# Fitting a helical minibinder to an FMN reductase-like domain

This site asks a binder to pair with flexible, positively charged side chains while covering an adjacent patch of aromatic rings and methionine. The target is an NADPH-dependent FMN reductase-like domain-containing protein from Gammaproteobacteria.

Target sequence: MKTAIILGTSRKNGNTSQLVDVFLQNTKADVFNLSDFIMSPFDYEHNNLSDDFLSLIDKVLNYEYIIFATPVYWYSMSAQMKIFFDRMSDLVMIEKERGRKLRGKFCALIATGYDNVPAECFEKPFVLSADYFGMLYKGMLYCSCPDTFSELDYNSKIVNFIKSA

Starting minibinder, 69 residues: GYTPEQQEEIEILRAQLRTVNAELAKLDPIAKAAKGKDDKLYAETRAKIAPLENIQDTLLIKLWKVLHQ

Backbone model:
Amino acid sequence: MKTAIILGTSRKNGNTSQLVDVFLQNTKADVFNLSDFIMSPFDYEHNNLSDDFLSLIDKVLNYEYIIFATPVYWYSMSAQMKIFFDRMSDLVMIEKERGRKLRGKFCALIATGYDNVPAECFEKPFVLSADYFGMLYKGMLYCSCPDTFSELDYNSKIVNFIKSA
Amino acid sequence: GYTPEQQEEIEILRAQLRTVNAELAKLDPIAKAAKGKDDKLYAETRAKIAPLENIQDTLLIKLWKVLHQ
Repeated sequence: MKTAIILGTSRKNGNTSQLVDVFLQNTKADVFNLSDFIMSPFDYEHNNLSDDFLSLIDKVLNYEYIIFATPVYWYSMSAQMKIFFDRMSDLVMIEKERGRKLRGKFCALIATGYDNVPAECFEKPFVLSADYFGMLYKGMLYCSCPDTFSELDYNSKIVNFIKSA
Repeated sequence: GYTPEQQEEIEILRAQLRTVNAELAKLDPIAKAAKGKDDKLYAETRAKIAPLENIQDTLLIKLWKVLHQ
């Protein structure tokens, strides 16, 4: 299944990026790091359609499985990921043909954080957004990293997630 | 926050959207499998999908506007 990972983090080589690197050792996917794209926040007047959001969407729409990868920041997705999700309003309001192409795609969530498990409110926006667009949400891979990331601690969890997704 | 009337409208729109998305989820694989292999089945399936897509577009816009007022 052709898989894209949308990575949104404030740290180039942080725990989430390292988790994605180990994930890629176990399956093939293309990574779209949101820090490589110029996106301004959602604009009700749509004055920012010439930034990188639509070109990124057109690339991502070529994939059957879309994985969102973000650290847990203040019980929620990263700011970079939140801008991406807010900008998906463009796919509802003015770019409807692009938005229709999300229907039936699989999606999932990969995250790292300090706590043993994230607060319930962390995952809910991804589940509800998938439901809204008619995507099929497959679940979350969460790795607790109270110190630095350790591949040995999470390798079996990653493999099991890939098999069930 | 939302008024009681807005909250009721949100619940109705979400339920309608889930119903339309579920029906499209049944039809989409049939159309995909028929494309290029069974022109009659493909055309018949697309004829069912098209009005549902129009309903979906309407529900998405209505729900977005209520949620983001």

The binder's first helix meets target Arg103 and Tyr132, and its second runs from target Arg100 and Arg103 toward Met93, Phe42 and Tyr44. Each step makes substitutions in the parent sequence, the best design so far. All structures and outcomes here are computed predictions, untested by experiment.

## Step 1: D28Q/N54D/W64V

With D28Q/N54D/W64V, predicted binding is much weaker. The binder gives up Asp28's salt bridge to target Arg103 and the Trp64 ring that covers the aromatic patch, and no reliable pose emerges. Either loss could matter, and neither can be separated from N54D.

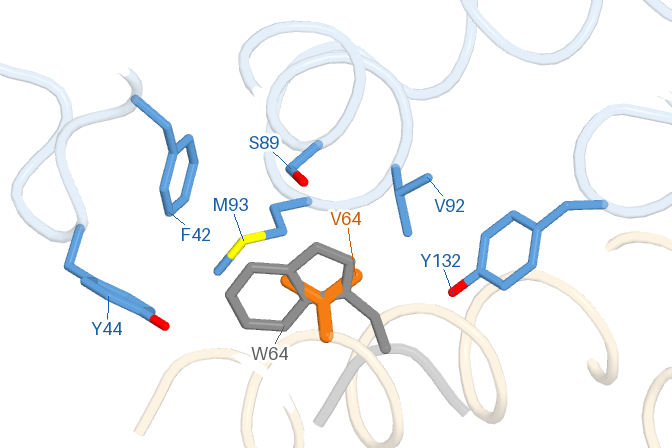
W64V beside target Phe42, Tyr44 and Met93, with the old side chain gray, the new one orange and target residues blue. These views use one predicted model apiece and draw its polar contacts as dashes; a bond that most other predictions lack is treated as absent in the text.

## Step 2: R14Q/N54E/I61V

R14Q/N54E/I61V increases predicted affinity and becomes the parent sequence. Binder Asn54 only grazes target Arg100, whereas the longer, charged Glu54 forms a salt bridge with it. Val61 rests against target Met93, while Ile61 lay on Lys96. Position 14 makes no lasting contact either way. The new charge pair and shifted packing are both plausible contributors.

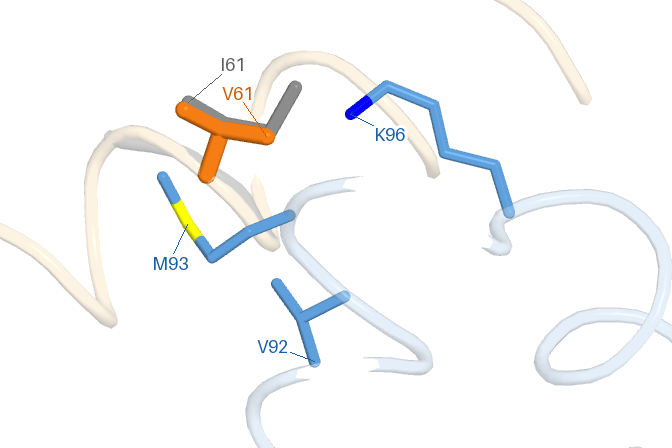
I61V with target Val92, Met93 and Lys96.

## Step 3: K65Y

K65Y ranks about level with the parent sequence and is not kept. Tyrosine lies against target Met93, which the binder's lysine only brushes, but extra packing at this edge apparently adds little.

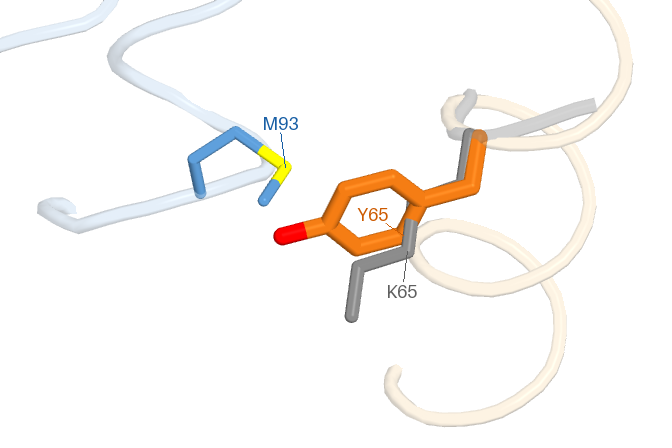
K65Y next to target Met93.

## Step 4: A22K

Predicted affinity is essentially unchanged by A22K, so alanine stays. Neither side chain at this first-helix position engages the target steadily. Binder Trp64 loses touch with target Val92, at no evident cost.

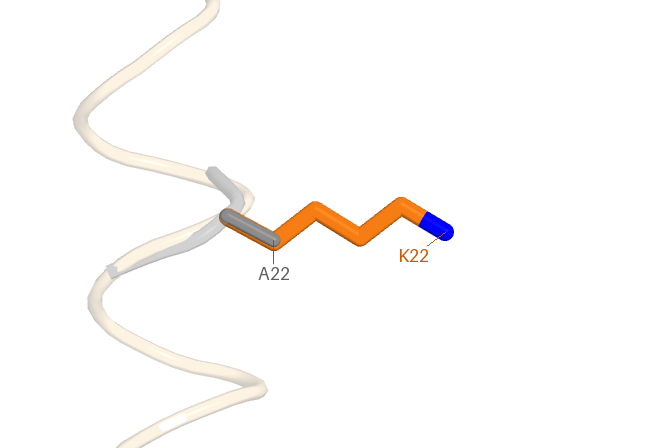
A22K, with no target residue near enough to draw.

## Step 5: K37S/D39E/W64Y

K37S/D39E/W64Y ranks lower and is dropped. Binder positions 37, in the loop, and 39 make no steady target contact. Tyr64 retains the hydrogen bond to target Ser89 and the packing with Val92 and Met93, but loses Phe42 and Tyr44. The smaller ring is the likeliest cause.

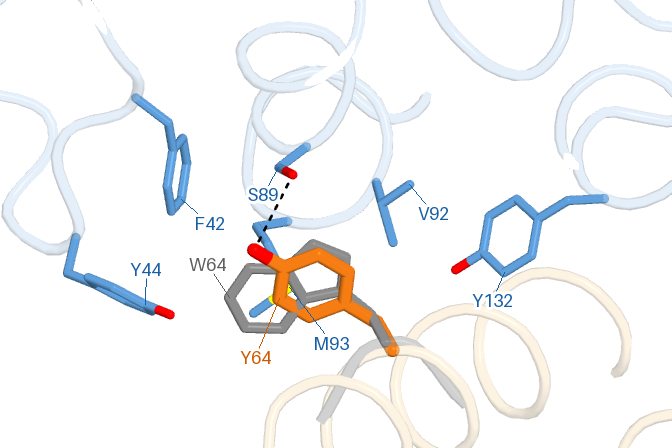
W64Y among target Phe42, Tyr44, Ser89 and Met93.

## Step 6: I49V/D57I/H68N

After I49V/D57I/H68N, predicted affinity decreases sharply, and the binder's placement is uncertain. In the parent sequence, Ile49 and His68 only skim the target, while Asp57 lies against target Lys96 and pairs with Arg100. Replacing that carboxylate with a hydrocarbon is the main suspect, though it is not isolated.

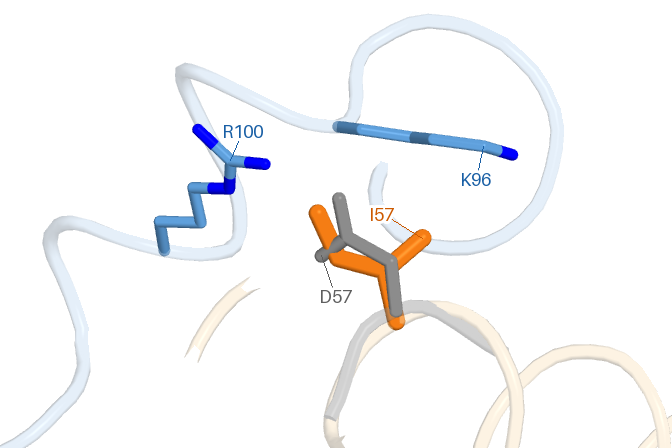
D57I, overlaid on the parent pose, near target Lys96 and Arg100.

## Step 7: L24R/V61R/L63S

Predicted binding is far weaker for L24R/V61R/L63S, which has no dependable pose. The original hydrophobic side chains sit against target Arg103, Met93 and Tyr132, respectively. The arginines may be repelled by this basic surface, and serine is probably too small and polar to cover the tyrosine.

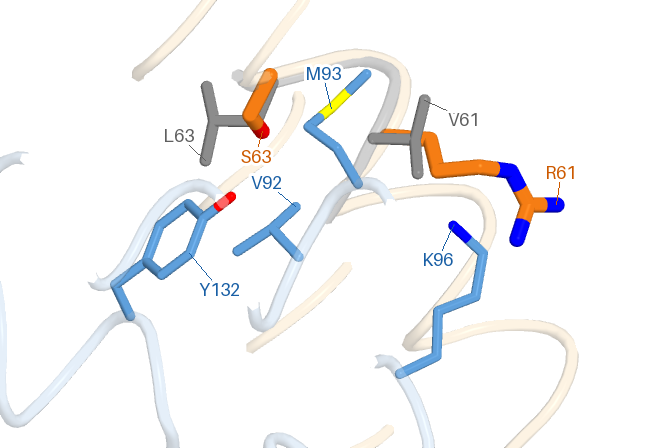
V61R/L63S, placed on the parent pose, with target Met93, Lys96 and Tyr132.

## Step 8: W64Y

W64Y alone ranks far lower, with no convincing bound arrangement. This isolates binder Trp64, whose broad indole seems necessary to span the target from Phe42 and Tyr44 to Met93. The contacts do not explain why the same substitution costs less in step 5.

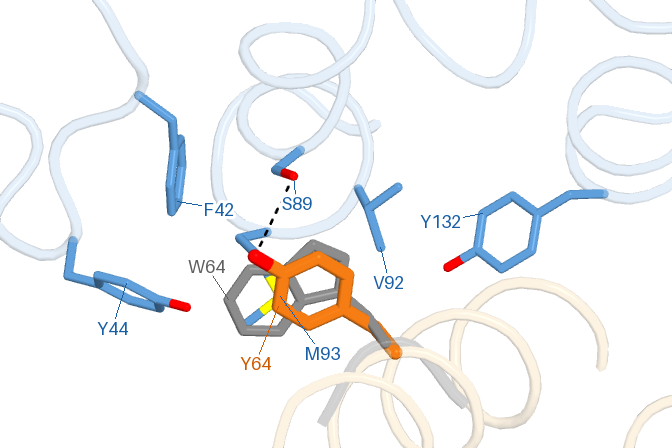
W64Y with target Phe42, Tyr44, Ser89 and Met93.

## Step 9: E54Y

E54Y gives lower predicted affinity. The binder's Glu54 salt bridge to target Arg100 disappears, and tyrosine finds no stable contact in return. Neighbouring binder Glu53 also lets go of Arg100, so the cost may reflect a wider disturbance of the acidic cluster.

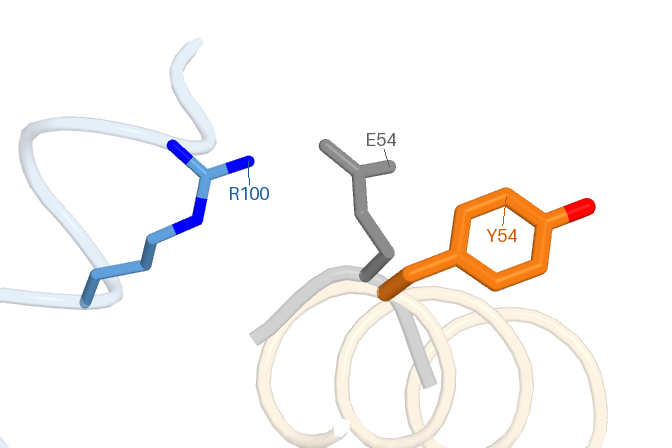
E54Y beside target Arg100.

## Step 10: D28A

With D28A alone, predicted affinity decreases steeply and the pose becomes unreliable. Alanine cannot replace binder Asp28's salt bridge to target Arg103, which suggests that this pair helps anchor the first helix.

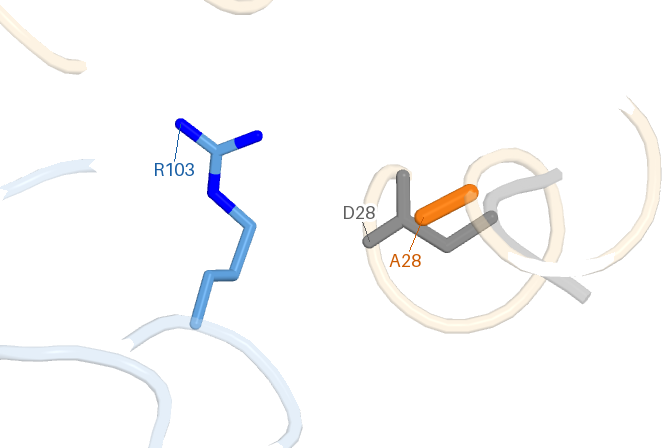
D28A facing target Arg103.

## Step 11: D28A/E53D/V61L

D28A/E53D/V61L ranks lower than the parent sequence. Binder Ala28 loses target Arg103, while the shorter Asp53 keeps salt bridges to Arg100 and Arg103 but stops packing against the latter. Leu61 only brushes target Val92 and Met93, and Trp64 slips off Val92. Why the penalty is milder than for D28A alone is unclear from these contacts.

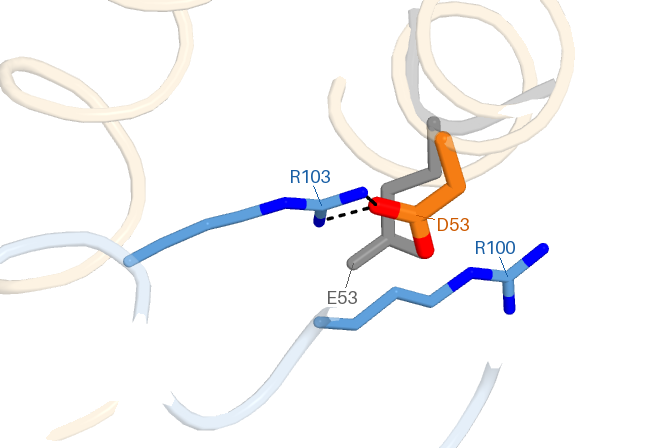
E53D with target Arg100 and Arg103.

## Step 12: W64V

For W64V, predicted binding is weaker. Valine still meets target Ser89, Val92 and Met93, but loses Phe42, Tyr44 and the Ser89 hydrogen bond. Elsewhere, binder Gln14 gains packing and a hydrogen bond with target Tyr132, while Leu60 loses its backbone hydrogen bond there and picks up Val92. These shifts apparently cannot make up for the indole.

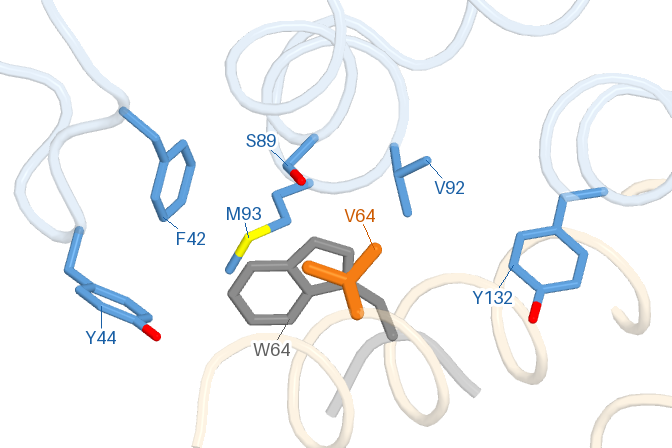
W64V amid target Phe42, Tyr44, Ser89 and Val92.

## Step 13: N21R/D57W/V61D

N21R/D57W/V61D has much lower predicted affinity and no trustworthy pose. In the parent sequence, Asn21 hydrogen-bonds to the backbone of target Asp131, Asp57 pairs with Arg100, and Val61 touches Met93. Losing the charge pair, putting an acid against methionine and adding a cation near the basic patch could each contribute.

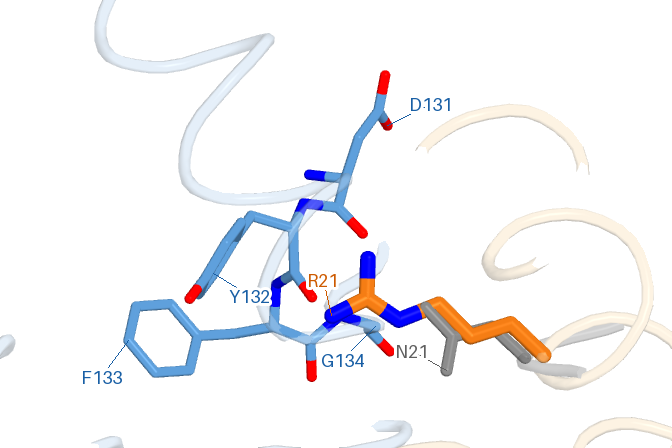
N21R, superimposed on the parent pose, near target Asp131 through Gly134.

## Step 14: N21Y/L24D/L60T

With N21Y/L24D/L60T, predicted binding is much stronger, and this becomes the parent sequence. Binder Tyr21 spreads across target Arg103, Tyr132, Phe133 and Gly134, and hydrogen-bonds to the backbone of Tyr132 instead of Asp131. Asp24 adds a salt bridge to target Arg103, and Thr60 preserves leucine's contacts with Tyr132. Binder Glu53 and Glu54 both lose their salt bridges to Arg100. The ring's wider coverage is an attractive explanation, but the substitutions arrive together.

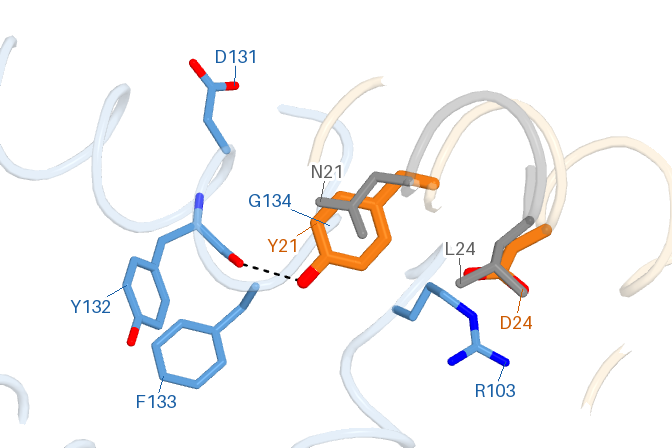
N21Y/L24D with target Arg103 and Asp131 through Gly134.

## Step 15: Y21T/D28H/E53A

Y21T/D28H/E53A ranks far lower and cannot be placed with confidence. Each replaced binder residue contacts target Arg103, so removing the ring and both carboxylates probably dismantles the cradle around that arginine.

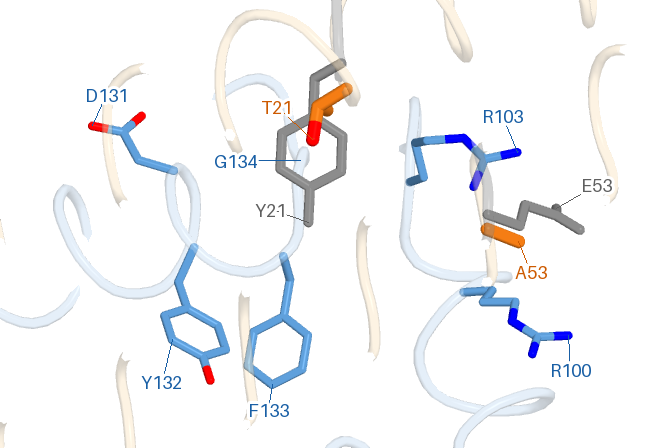
Y21T/E53A, laid over the parent pose, with target Arg100, Arg103 and Tyr132.

## Step 16: E53R/D57E/K65R

E53R/D57E/K65R greatly decreases predicted affinity, leaving the pose unresolved. D57E, by target Arg100, and K65R, by Met93, conserve charge. E53R puts a cation where the binder's glutamate paired with target Arg103, making repulsion the most plausible reading.

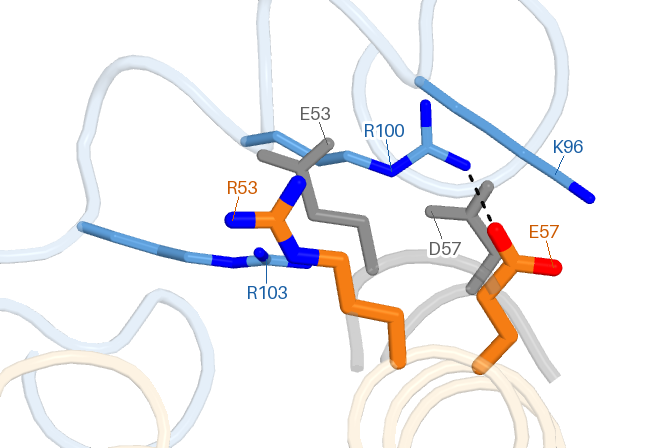
E53R/D57E near target Lys96, Arg100 and Arg103.

## Step 17: D24L

D24L, a return to the starting leucine, gives higher predicted affinity and is kept. Binder Leu24 still lies against target Arg103, without the salt bridge, and Glu53 regains its bridge to Arg100. With Asp28 and Glu53 already pairing with Arg103, a further acid may be worth less than nonpolar cover. The gain in step 14 therefore appears to come from N21Y, L60T or both.

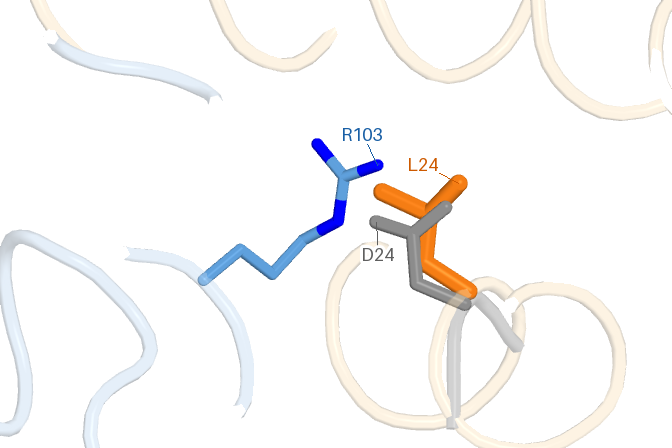
D24L against target Arg103.

## What this target wants from a binder

The best design comes from step 17. It carries R14Q/N21Y/N54E/L60T/I61V and ranks far higher than the start, with a confidently modelled interface.

Final sequence: GYTPEQQEEIEILQAQLRTVYAELAKLDPIAKAAKGKDDKLYAETRAKIAPLEEIQDTLTVKLWKVLHQ

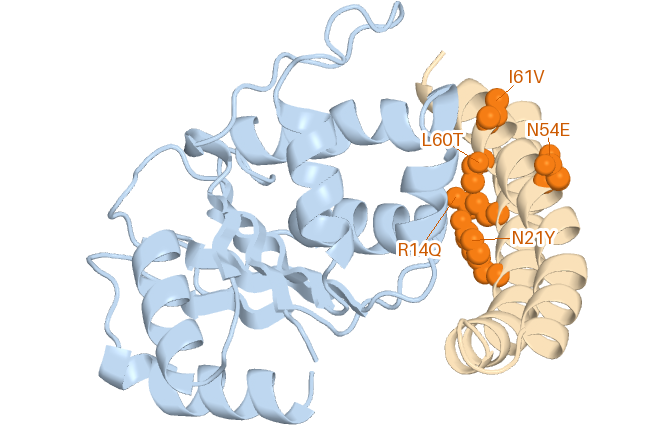
The final complex, with the target pale blue, the binder pale orange and side chains that differ from the start as orange spheres.

The predictions favor tryptophan at binder position 64, where it reaches target Phe42 and Tyr44 and hydrogen-bonds to Ser89, and aspartate at 28, paired with target Arg103. Beside that arginine, they prefer leucine to aspartate at 24. Each of these preferences is supported by a single substitution.

Combined substitutions point, less directly, to acids at binder positions 53 and 57 facing the target's arginines, tyrosine at 21 across target Arg103 and Tyr132 through Gly134, and a compact hydrophobic residue at 61 against Met93. Binder Leu17, Thr60 and Leu63 surround target Tyr132. Glutamate is preferred to tyrosine at 54, although its salt bridge is absent from the final model.

The predictions argue against shrinking binder Trp64 or removing Asp28's charge, and probably against bringing arginines toward the basic patch or charges against target Met93. An added contact is not enough in itself: extra packing at position 65 leaves predicted affinity unchanged, and the design ranks higher without the salt bridge at 24.